A tryptophan sits on an exposed strand of molybdopterin synthase catalytic subunit 2, from Actinomycetes, offering a partner both a broad aromatic ring and a stretch of backbone to hydrogen-bond with. This protein is our target, and the binder is a 76-residue minibinder that meets it with a beta sheet.

Target: MTDTLSPVRLTRIDERPLDPAEVERAVSGPEYGAVVVFTGKVRDHDSGQPVSALEYSAHPQAEQFLHRVCAEVARESGLPVAVAHRVGALTIGDLAVVAAVAAPHRAEAFTTCAALIDRIKHEVPIWKRQQFADGMSEWVNACGH

Starting binder: EFNTLEEMDAEARKLAREAIAKGEKRFKSVVQSPKGLEVLLFVRKEKDGSYLVLAGYWENGKMIKSDPETVPAPNQ

This is the structural model for those sequences.
């Protein structure tokens, strides 16, 4: 019998700071010559307005949806994937999301990682609220509705 | 304006039905009240044509309730 690793190597919603090295290690292997790691960080402004903080909120089922998206991307690409998403209160420079894809060659890794990030943004029930430097706050809709 | 959780739930369900009727594949929204109640809504079209509707209910930034729901494809 041959045990095979799931191509979905890590999916986690985490209130604690993310570790990009952990996510990268989850997809690494001797058969993969390329690994792409994406980090999404809190910026100091959005839409031309200074931002002081962000809050991410996740539905209790968000981790199930994150795994489902990762599984679909892994199945479609044939590549291992890993994702961790931060929730709670974040400040400028904090990592909000880390995703990784490993592949034999770099083009596949880049393409798959871009698709993975786009799908996470739109297909996982996680919401972002921005706090601006003037004290105003606002939830951000991912789909423009 | 929405002052009770019941009123906000009704508005969230209305928004979900409107998104489904328009054929939206993915939809997120927020319904807020002046009293610090918020409903965070997520709607996604499934492969079989049905829709998954998730609502989370927050009070002053903390979740107090959540209700998952699967909605069949529109009958129109």
């Amino acid at each position: 019998m041959t045990d095979t690793l799931s191509p979905v190597r890590l999916t986690r919603i985490d209130e604690r700071p993310l570790d990009p090295a952990e996510v990268e290690r989850a997809v690494s292997g001797p058969e993969y010559g390329a690994v792409v790691v994406f980090t999404g960080k809190v910026r100091d402004h959005d839409s031309g307005q200074p931002v002081s903080a962000l809050e991410y909120s996740a539905h209790p089922q968000a981790e199930q949806f994150l795994h489902r998206v990762c599984a679909e991307v892994a199945r479609e690409s044939g590549l291992p994937v890993a994702v961790a998403h931060r929730v709670g209160a974040l400040t400028i420079g904090d990592l909000a999301v880390v995703a990784a894809v490993a592949a034999p060659h770099r083009a596949e890794a880049f393409t798959t990682c871009a698709a993975l990030i786009d799908r996470i943004k739109h297909e996982v029930p996680i919401w972002k609220r921005q706090q601006f430097a003037d004290g105003m706050s606002e939830w951000v809709n991912a789909c423009g509705h | 304006e929405f002052n009770t959780l019941e009123e906000m739930d009704a508005e969230a369900r209305k928004l979900a039905r409107e998104a489904i009727a328009k054929g939206e594949k993915r939809f997120k929204s927020v319904v807020q009240s002046p009293k610090g109640l918020e409903v965070l809504l997520f709607v996604r079209k499934e492969k079989d044509g049905s829709y998954l509707v998730l609502a989370g209910y927050w009070e002053n930034g903390k979740m107090i309730k959540s209700d998952p729901e699967t909605v069949p494809a529109p009958n129109q």

Nothing here is measured: every structure and outcome is a computed prediction. Each variant is built on the running best and compared with it, beginning with the starting binder.

## Variant 1: L54F

Binder Leu54, on strand 3, rests against target His59, Phe65 and Pro125. What happens to affinity when L54F is introduced?

Result: Predicted affinity falls sharply. The variant cannot be placed reliably on the target, perhaps because the ring is too bulky for the space leucine fills.

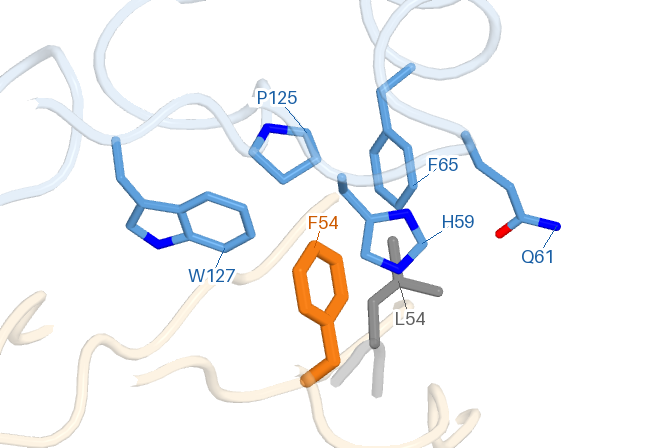
L54F near target His59, Phe65 and Pro125, with the old side chain gray, the new one orange and target residues blue. Only one of the repeated predictions is pictured each time, with dashes for its possible hydrogen bonds; the text goes by what most predictions agree on, which may be fewer bonds.

## Variant 2: A55L

Next door, binder Ala55 only grazes target His59. Does A55L weaken or strengthen the association?

Result: It is predicted to do neither. Leucine also just grazes His59. Binder Trp58 gains contact with target Trp139, while binder Lys28 and Met63 lose their packing against target Trp127 and Pro60, respectively. The starting binder remains the running best.

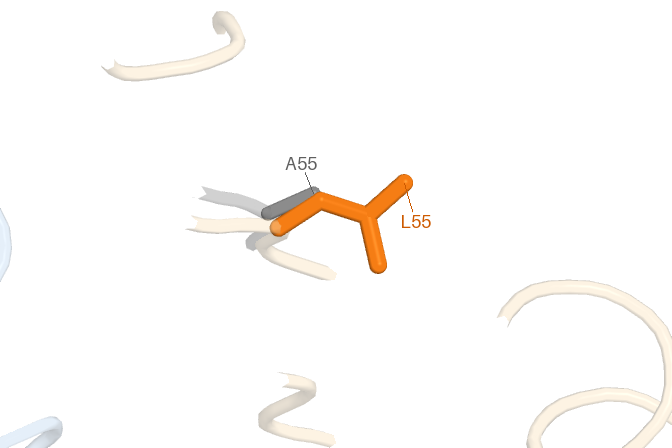
A55L, with no target residue close enough to draw.

## Variant 3: F27I and L54F

Binder Phe27 has no consistent target contact, while Leu54 meets target His59, Phe65 and Pro125. Is binding stronger or weaker with F27I and L54F together?

Result: Much weaker, by prediction. No dependable complex emerges. L54F does similar damage alone, so it is the likely cause, and F27I does not rescue it.

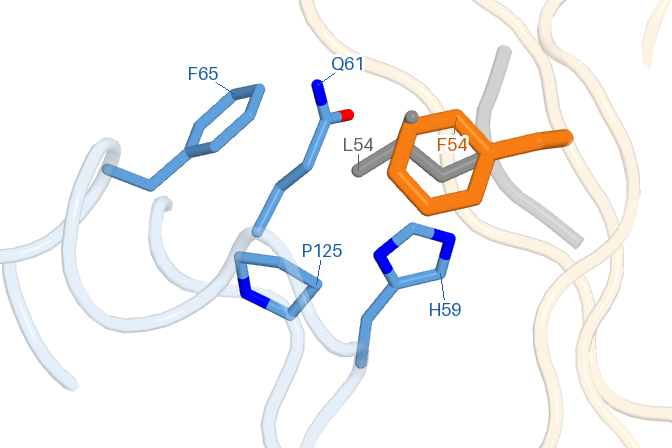
L54F laid onto the earlier design's pose, near target His59, Gln61, Phe65 and Pro125.

## Variant 4: R44L

Binder Arg44, on strand 2, forms salt bridges with target Glu72 and Glu123 but lies near the target's positive Arg68. Does R44L strengthen or weaken the complex?

Result: It strengthens the modelled complex and becomes the running best. Leu44 settles against target Phe65 and Glu123. Covering an aromatic surface and removing charge repulsion probably outweigh the lost salt bridges, which often contribute little when exposed to water.

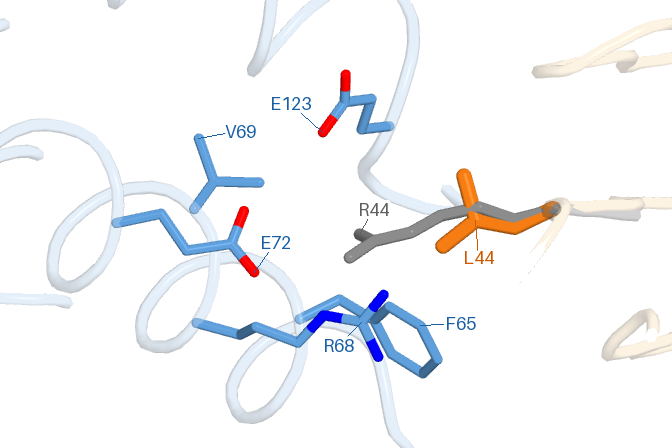
R44L among target Phe65, Arg68, Glu72 and Glu123.

## Variant 5: F42Y and M63E

Binder Phe42, on strand 2, nestles among target Phe65, Glu123, Val124, Pro125 and Trp127. Binder Met63, on strand 4, touches target Pro60. Would F42Y with M63E make a stronger or weaker candidate?

Result: Weaker, the prediction suggests. The binding geometry becomes uncertain. Both changes put polar groups at largely nonpolar contacts, so either or both could be responsible.

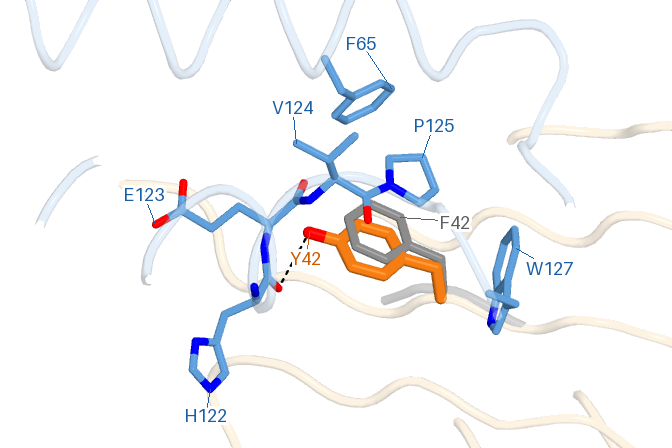
F42Y beside target Phe65, Glu123, Val124, Pro125 and Trp127.

## Variant 6: V30N and E38D

Binder Val30 and Glu38 both lie against target Trp139. Glu38 also hydrogen-bonds to it and forms a salt bridge with target Arg129. Is V30N with E38D an upgrade over the running best?

Result: No, it is a predicted sideways move and is not kept. Both new residues preserve the Trp139 contacts, and binder Trp58 picks up target Trp127. The salt bridge disappears, suggesting it is dispensable.

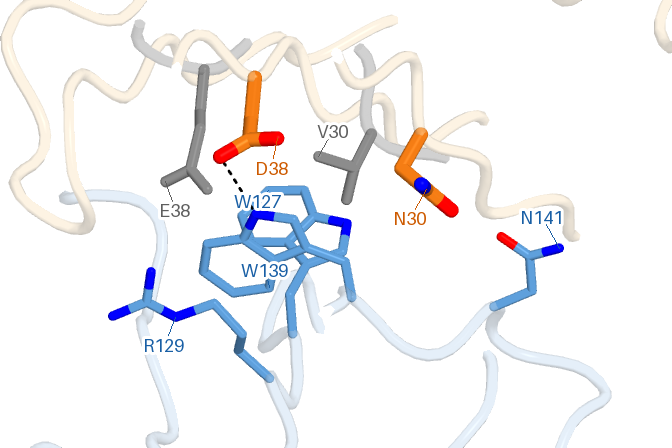
V30N and E38D near target Trp127, Arg129, Trp139 and Asn141.

## Variant 7: L44F

Binder Leu44 touches target Phe65 and Glu123. What happens to affinity with L44F?

Result: Computed affinity drops steeply, and the binder finds no trustworthy placement. Arginine and leucine both fit here, so the trouble may be the width and rigidity of the ring.

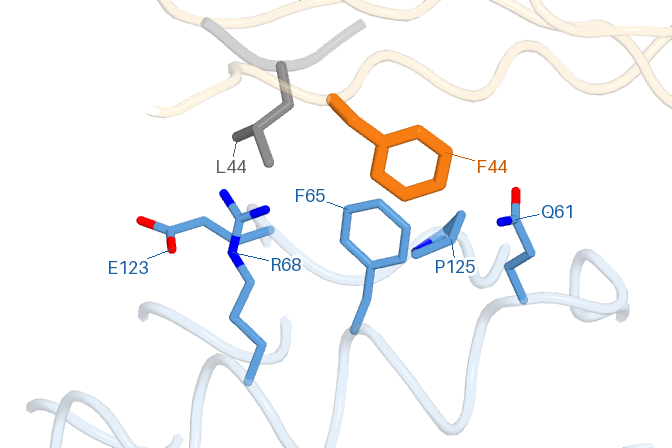
L44F laid onto the earlier design's pose, near target Phe65, Arg68 and Glu123.

## Variant 8: A55L

Binder Ala55 still only brushes target His59, but the binder now carries Leu44. Does A55L weaken or strengthen the association in this setting?

Result: It strengthens the predicted association and is carried forward. Leu55 hardly reaches His59 either, so the contacts do not explain the gain. The contrast with variant 2 suggests that a change's effect can depend on the surrounding sequence.

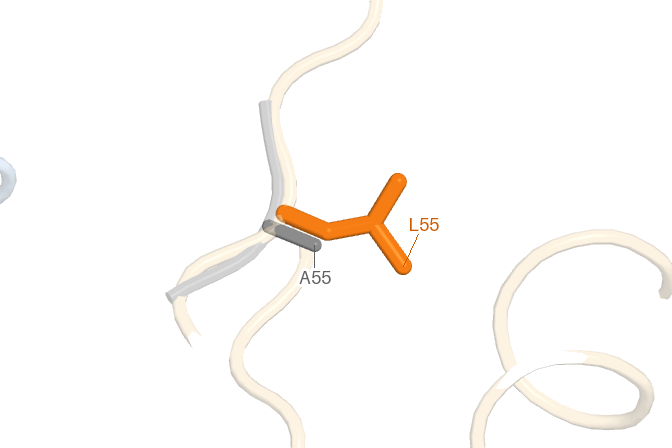
A55L, with no target residue near enough to appear.

## Variant 9: S66H

Binder Ser66, on strand 4, makes glancing contact with target His59. Is binding stronger or weaker with S66H?

Result: Neither; it is predicted to be about equal. The larger histidine makes the same marginal contact, and serine stays.

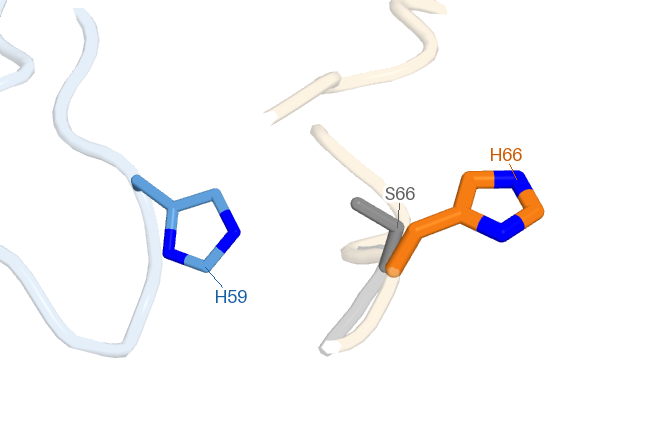
S66H beside target His59.

## Variant 10: L52T and P68S

Binder Leu52, on strand 3, leans on target Phe65, while binder Pro68, on strand 4, skims target Gln61. Do L52T and P68S strengthen or weaken the complex?

Result: They greatly strengthen the modelled complex, and both join the running best. The new residues keep the old contacts, and the gains appear elsewhere. Binder Leu54 reaches target Gln61, and binder Leu55 and Asp67 make backbone hydrogen bonds to target His59.

Threonine suits beta strands, and replacing proline frees a constrained backbone, so the sheet may sit better against the target. Neither change can be credited alone.

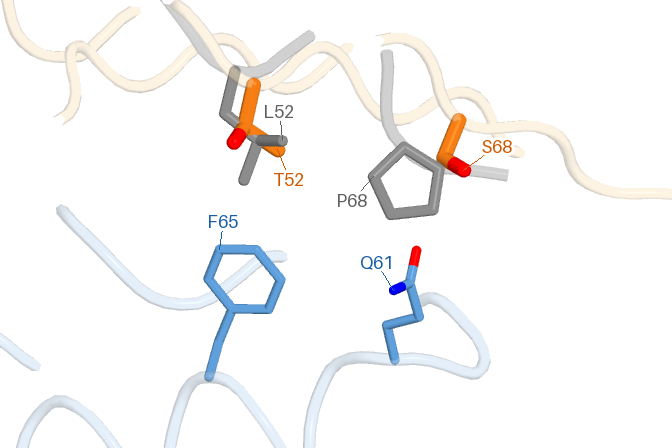
L52T and P68S with target Gln61 and Phe65.

## Variant 11: L54T

Binder Leu54 now contacts target His59, Gln61, Phe65 and Pro125. Would L54T make a stronger or weaker candidate?

Result: A far weaker one, by prediction. Thr54 keeps His59 and Phe65 but loses Gln61 and Pro125, and binder Arg26 loses a salt bridge to target Asp118. Threonine seems too short for this space, just as phenylalanine seems too large.

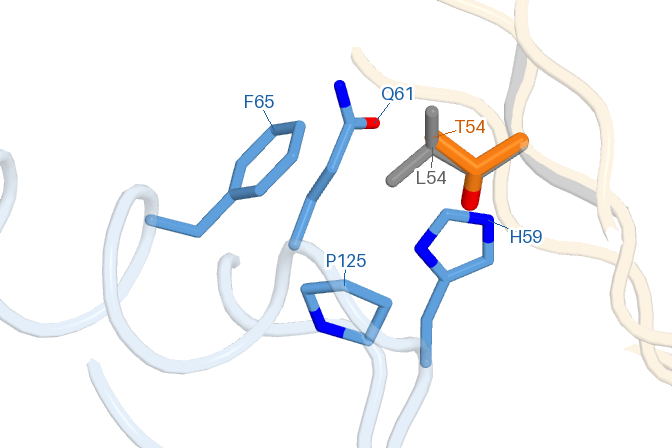
L54T among target His59, Gln61, Phe65 and Pro125.

## Variant 12: F42W and S68A

Binder Phe42 fits among target Phe65, Glu123, Val124, Pro125 and Trp127, while binder Ser68 scarcely meets target Gln61. Is F42W with S68A an upgrade?

Result: No, it is a large predicted downgrade. Trp42 keeps those neighbours and hydrogen-bonds to the backbone of target Val124, but binder Lys28 loses its own bond to that backbone. Ala68 remains peripheral. The bigger ring may displace the lysine, though a cost from S68A cannot be excluded.

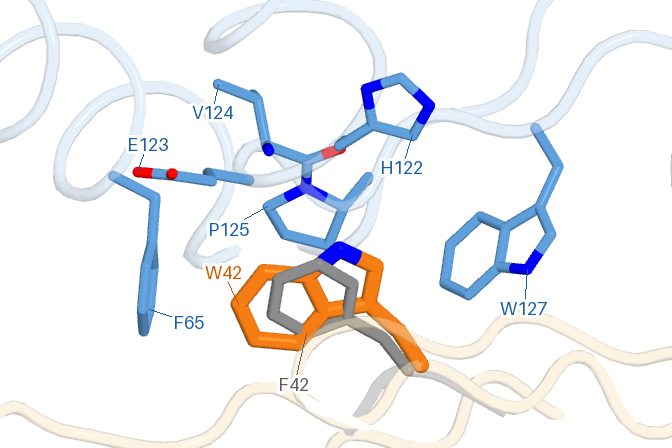
F42W beside target Phe65, Val124, Pro125 and Trp127.

## Variant 13: Q32R

Binder Gln32, on strand 1, lightly touches target Trp139. What happens to affinity with Q32R?

Result: Predicted affinity holds steady, so glutamine stays. Arg32 lies more fully against the tryptophan, but the extra contact apparently adds little.

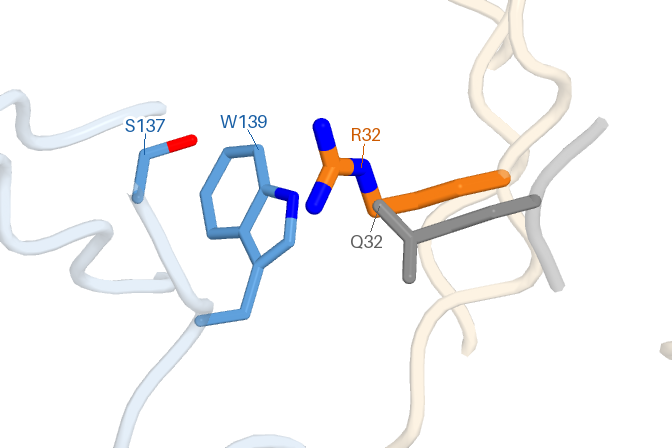
Q32R near target Ser137 and Trp139.

## Variant 14: Q32F and E38D

Binder Gln32 brushes target Trp139, while binder Glu38 hydrogen-bonds to that residue and pairs with target Arg129. Do Q32F and E38D weaken or strengthen the association?

Result: They are predicted to do neither and are set aside. Phe32 rests on Trp139, and Asp38 keeps the hydrogen bond but loses the salt bridge. Variants 6 and 13 suggest that both positions are tolerant, although opposing effects could cancel here.

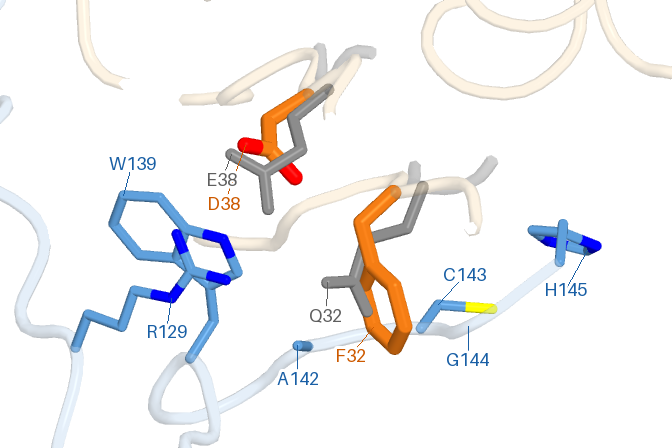
Q32F and E38D with target residues including Arg129 and Trp139.

## Variant 15: K28N

Binder Lys28, on strand 1, hydrogen-bonds to the backbone of target Lys121, Val124 and Ile126, and touches target Trp127 and Ala142. Is binding stronger or weaker with K28N?

Result: Weaker, as computed. Asn28 trades all those contacts for packing against target Asn141, and the salt bridge from binder Arg26 to target Asp118 goes too. Asparagine probably lacks the reach and positive charge to engage that cluster of backbone carbonyls.

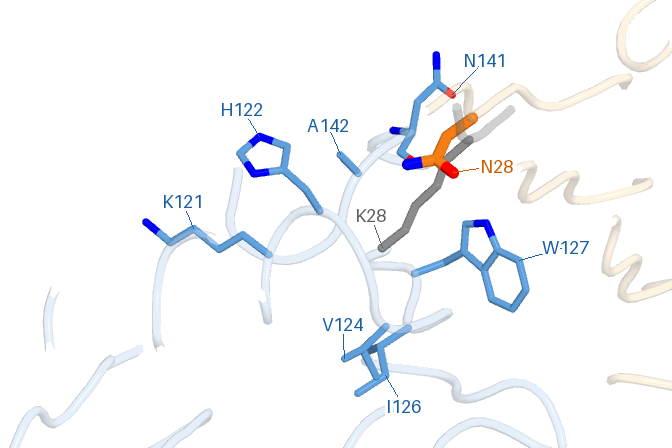
K28N near target Lys121, Val124, Ile126 and Asn141.

## Variant 16: R26S and L40K

Binder Arg26, on strand 1, forms salt bridges with target Asp118 and Glu123 and lies against target His122. Binder Leu40, on strand 2, touches target Trp127 and Trp139. Do R26S and L40K strengthen or weaken the complex?

Result: They strengthen the predicted complex and are both kept. Ser26 hydrogen-bonds to the backbone of target His122 and Gly144. Lys40 retains both tryptophans and adds a hydrogen bond to target Ser57. Binder Lys25 and Lys28 now pair backbone to backbone with target Gly144 and Ala142, and binder Glu24 meets target Cys143. In exchange, binder Glu38 loses its salt bridge to target Arg129, and binder Trp58 and Ser66 lose packing with target Ser57 and His59.

A small serine may let the target's tail lie along strand 1, while lysine's long carbon chain can stand in for leucine. Their separate contributions are unknown.

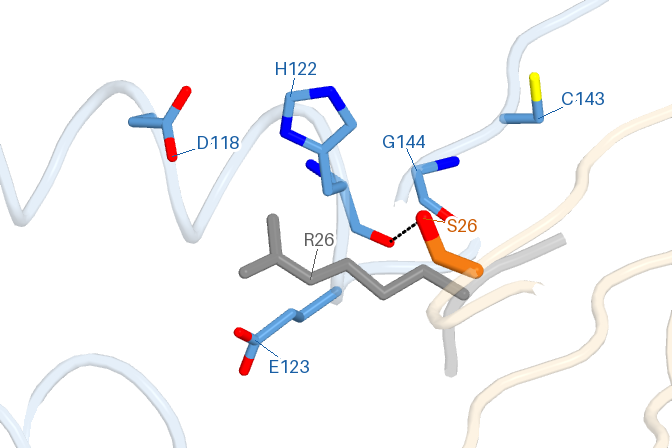
R26S near target Asp118, His122, Glu123 and Gly144.

## Variant 17: E24R

Binder Glu24, in a loop, sits against target Cys143. Would E24R make a stronger or weaker candidate?

Result: Neither; it looks equivalent in the prediction and is not kept. Arg24 retains Cys143 and hydrogen-bonds to target His145, while binder Lys28 gains packing with target Ala142. A bond to the very end of a chain may be too mobile to add much.

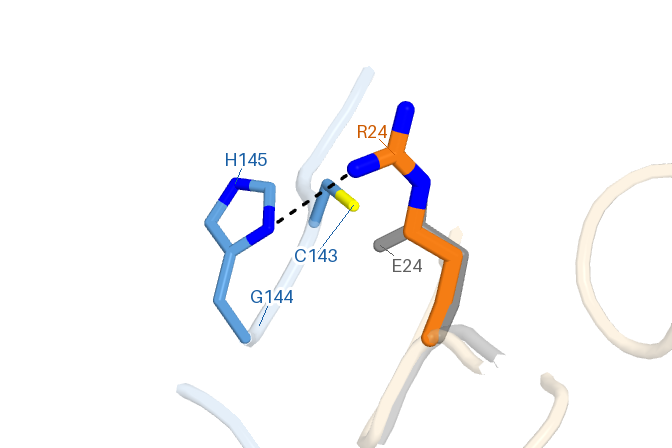
E24R beside target Cys143, Gly144 and His145.

## What this target wants

The best design overall is variant 16, which carries R26S, L40K, R44L, L52T, A55L and P68S and is predicted to bind far better than the starting binder.

Final binder: EFNTLEEMDAEARKLAREAIAKGEKSFKSVVQSPKGLEVKLFVLKEKDGSYTVLLGYWENGKMIKSDSETVPAPNQ

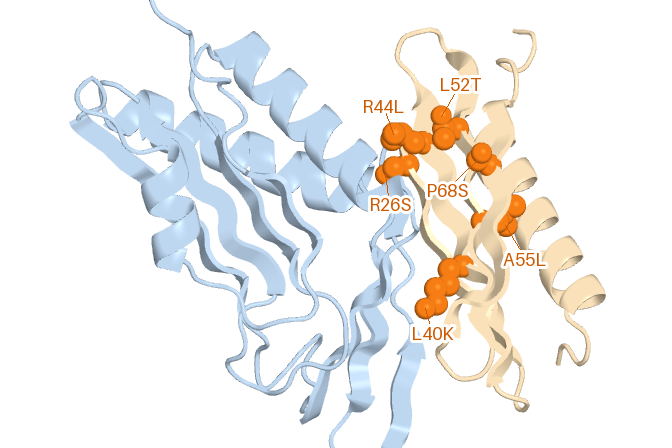
The final complex, with the target pale blue, the binder pale orange and side chains that differ from the start as orange spheres.

The predictions favor closely fitted nonpolar side chains on the patch around target Phe65 and Pro125: phenylalanine at binder position 42 and leucines at 44 and 54. They also favor binder Lys28, whose long, charged side chain reaches the target's backbone.

Around that core, the favored designs make more backbone hydrogen bonds. Binder Thr52 with Ser68 accompanies new bonds to target His59, and binder Ser26 with Lys40 accompanies pairing with the target's tail. Binder Leu55 helps once Leu44 is present, for unclear reasons. Binder positions 24, 30, 32, 38 and 66 tolerate the changes tried, with no predicted gain.

The predictions argue against phenylalanine at binder position 44 or 54, and against shortening Leu54 or Lys28. Tyrosine and tryptophan at 42 also look risky, though each is tried only alongside another change. At the centre of this site, fit appears to matter more than added bulk.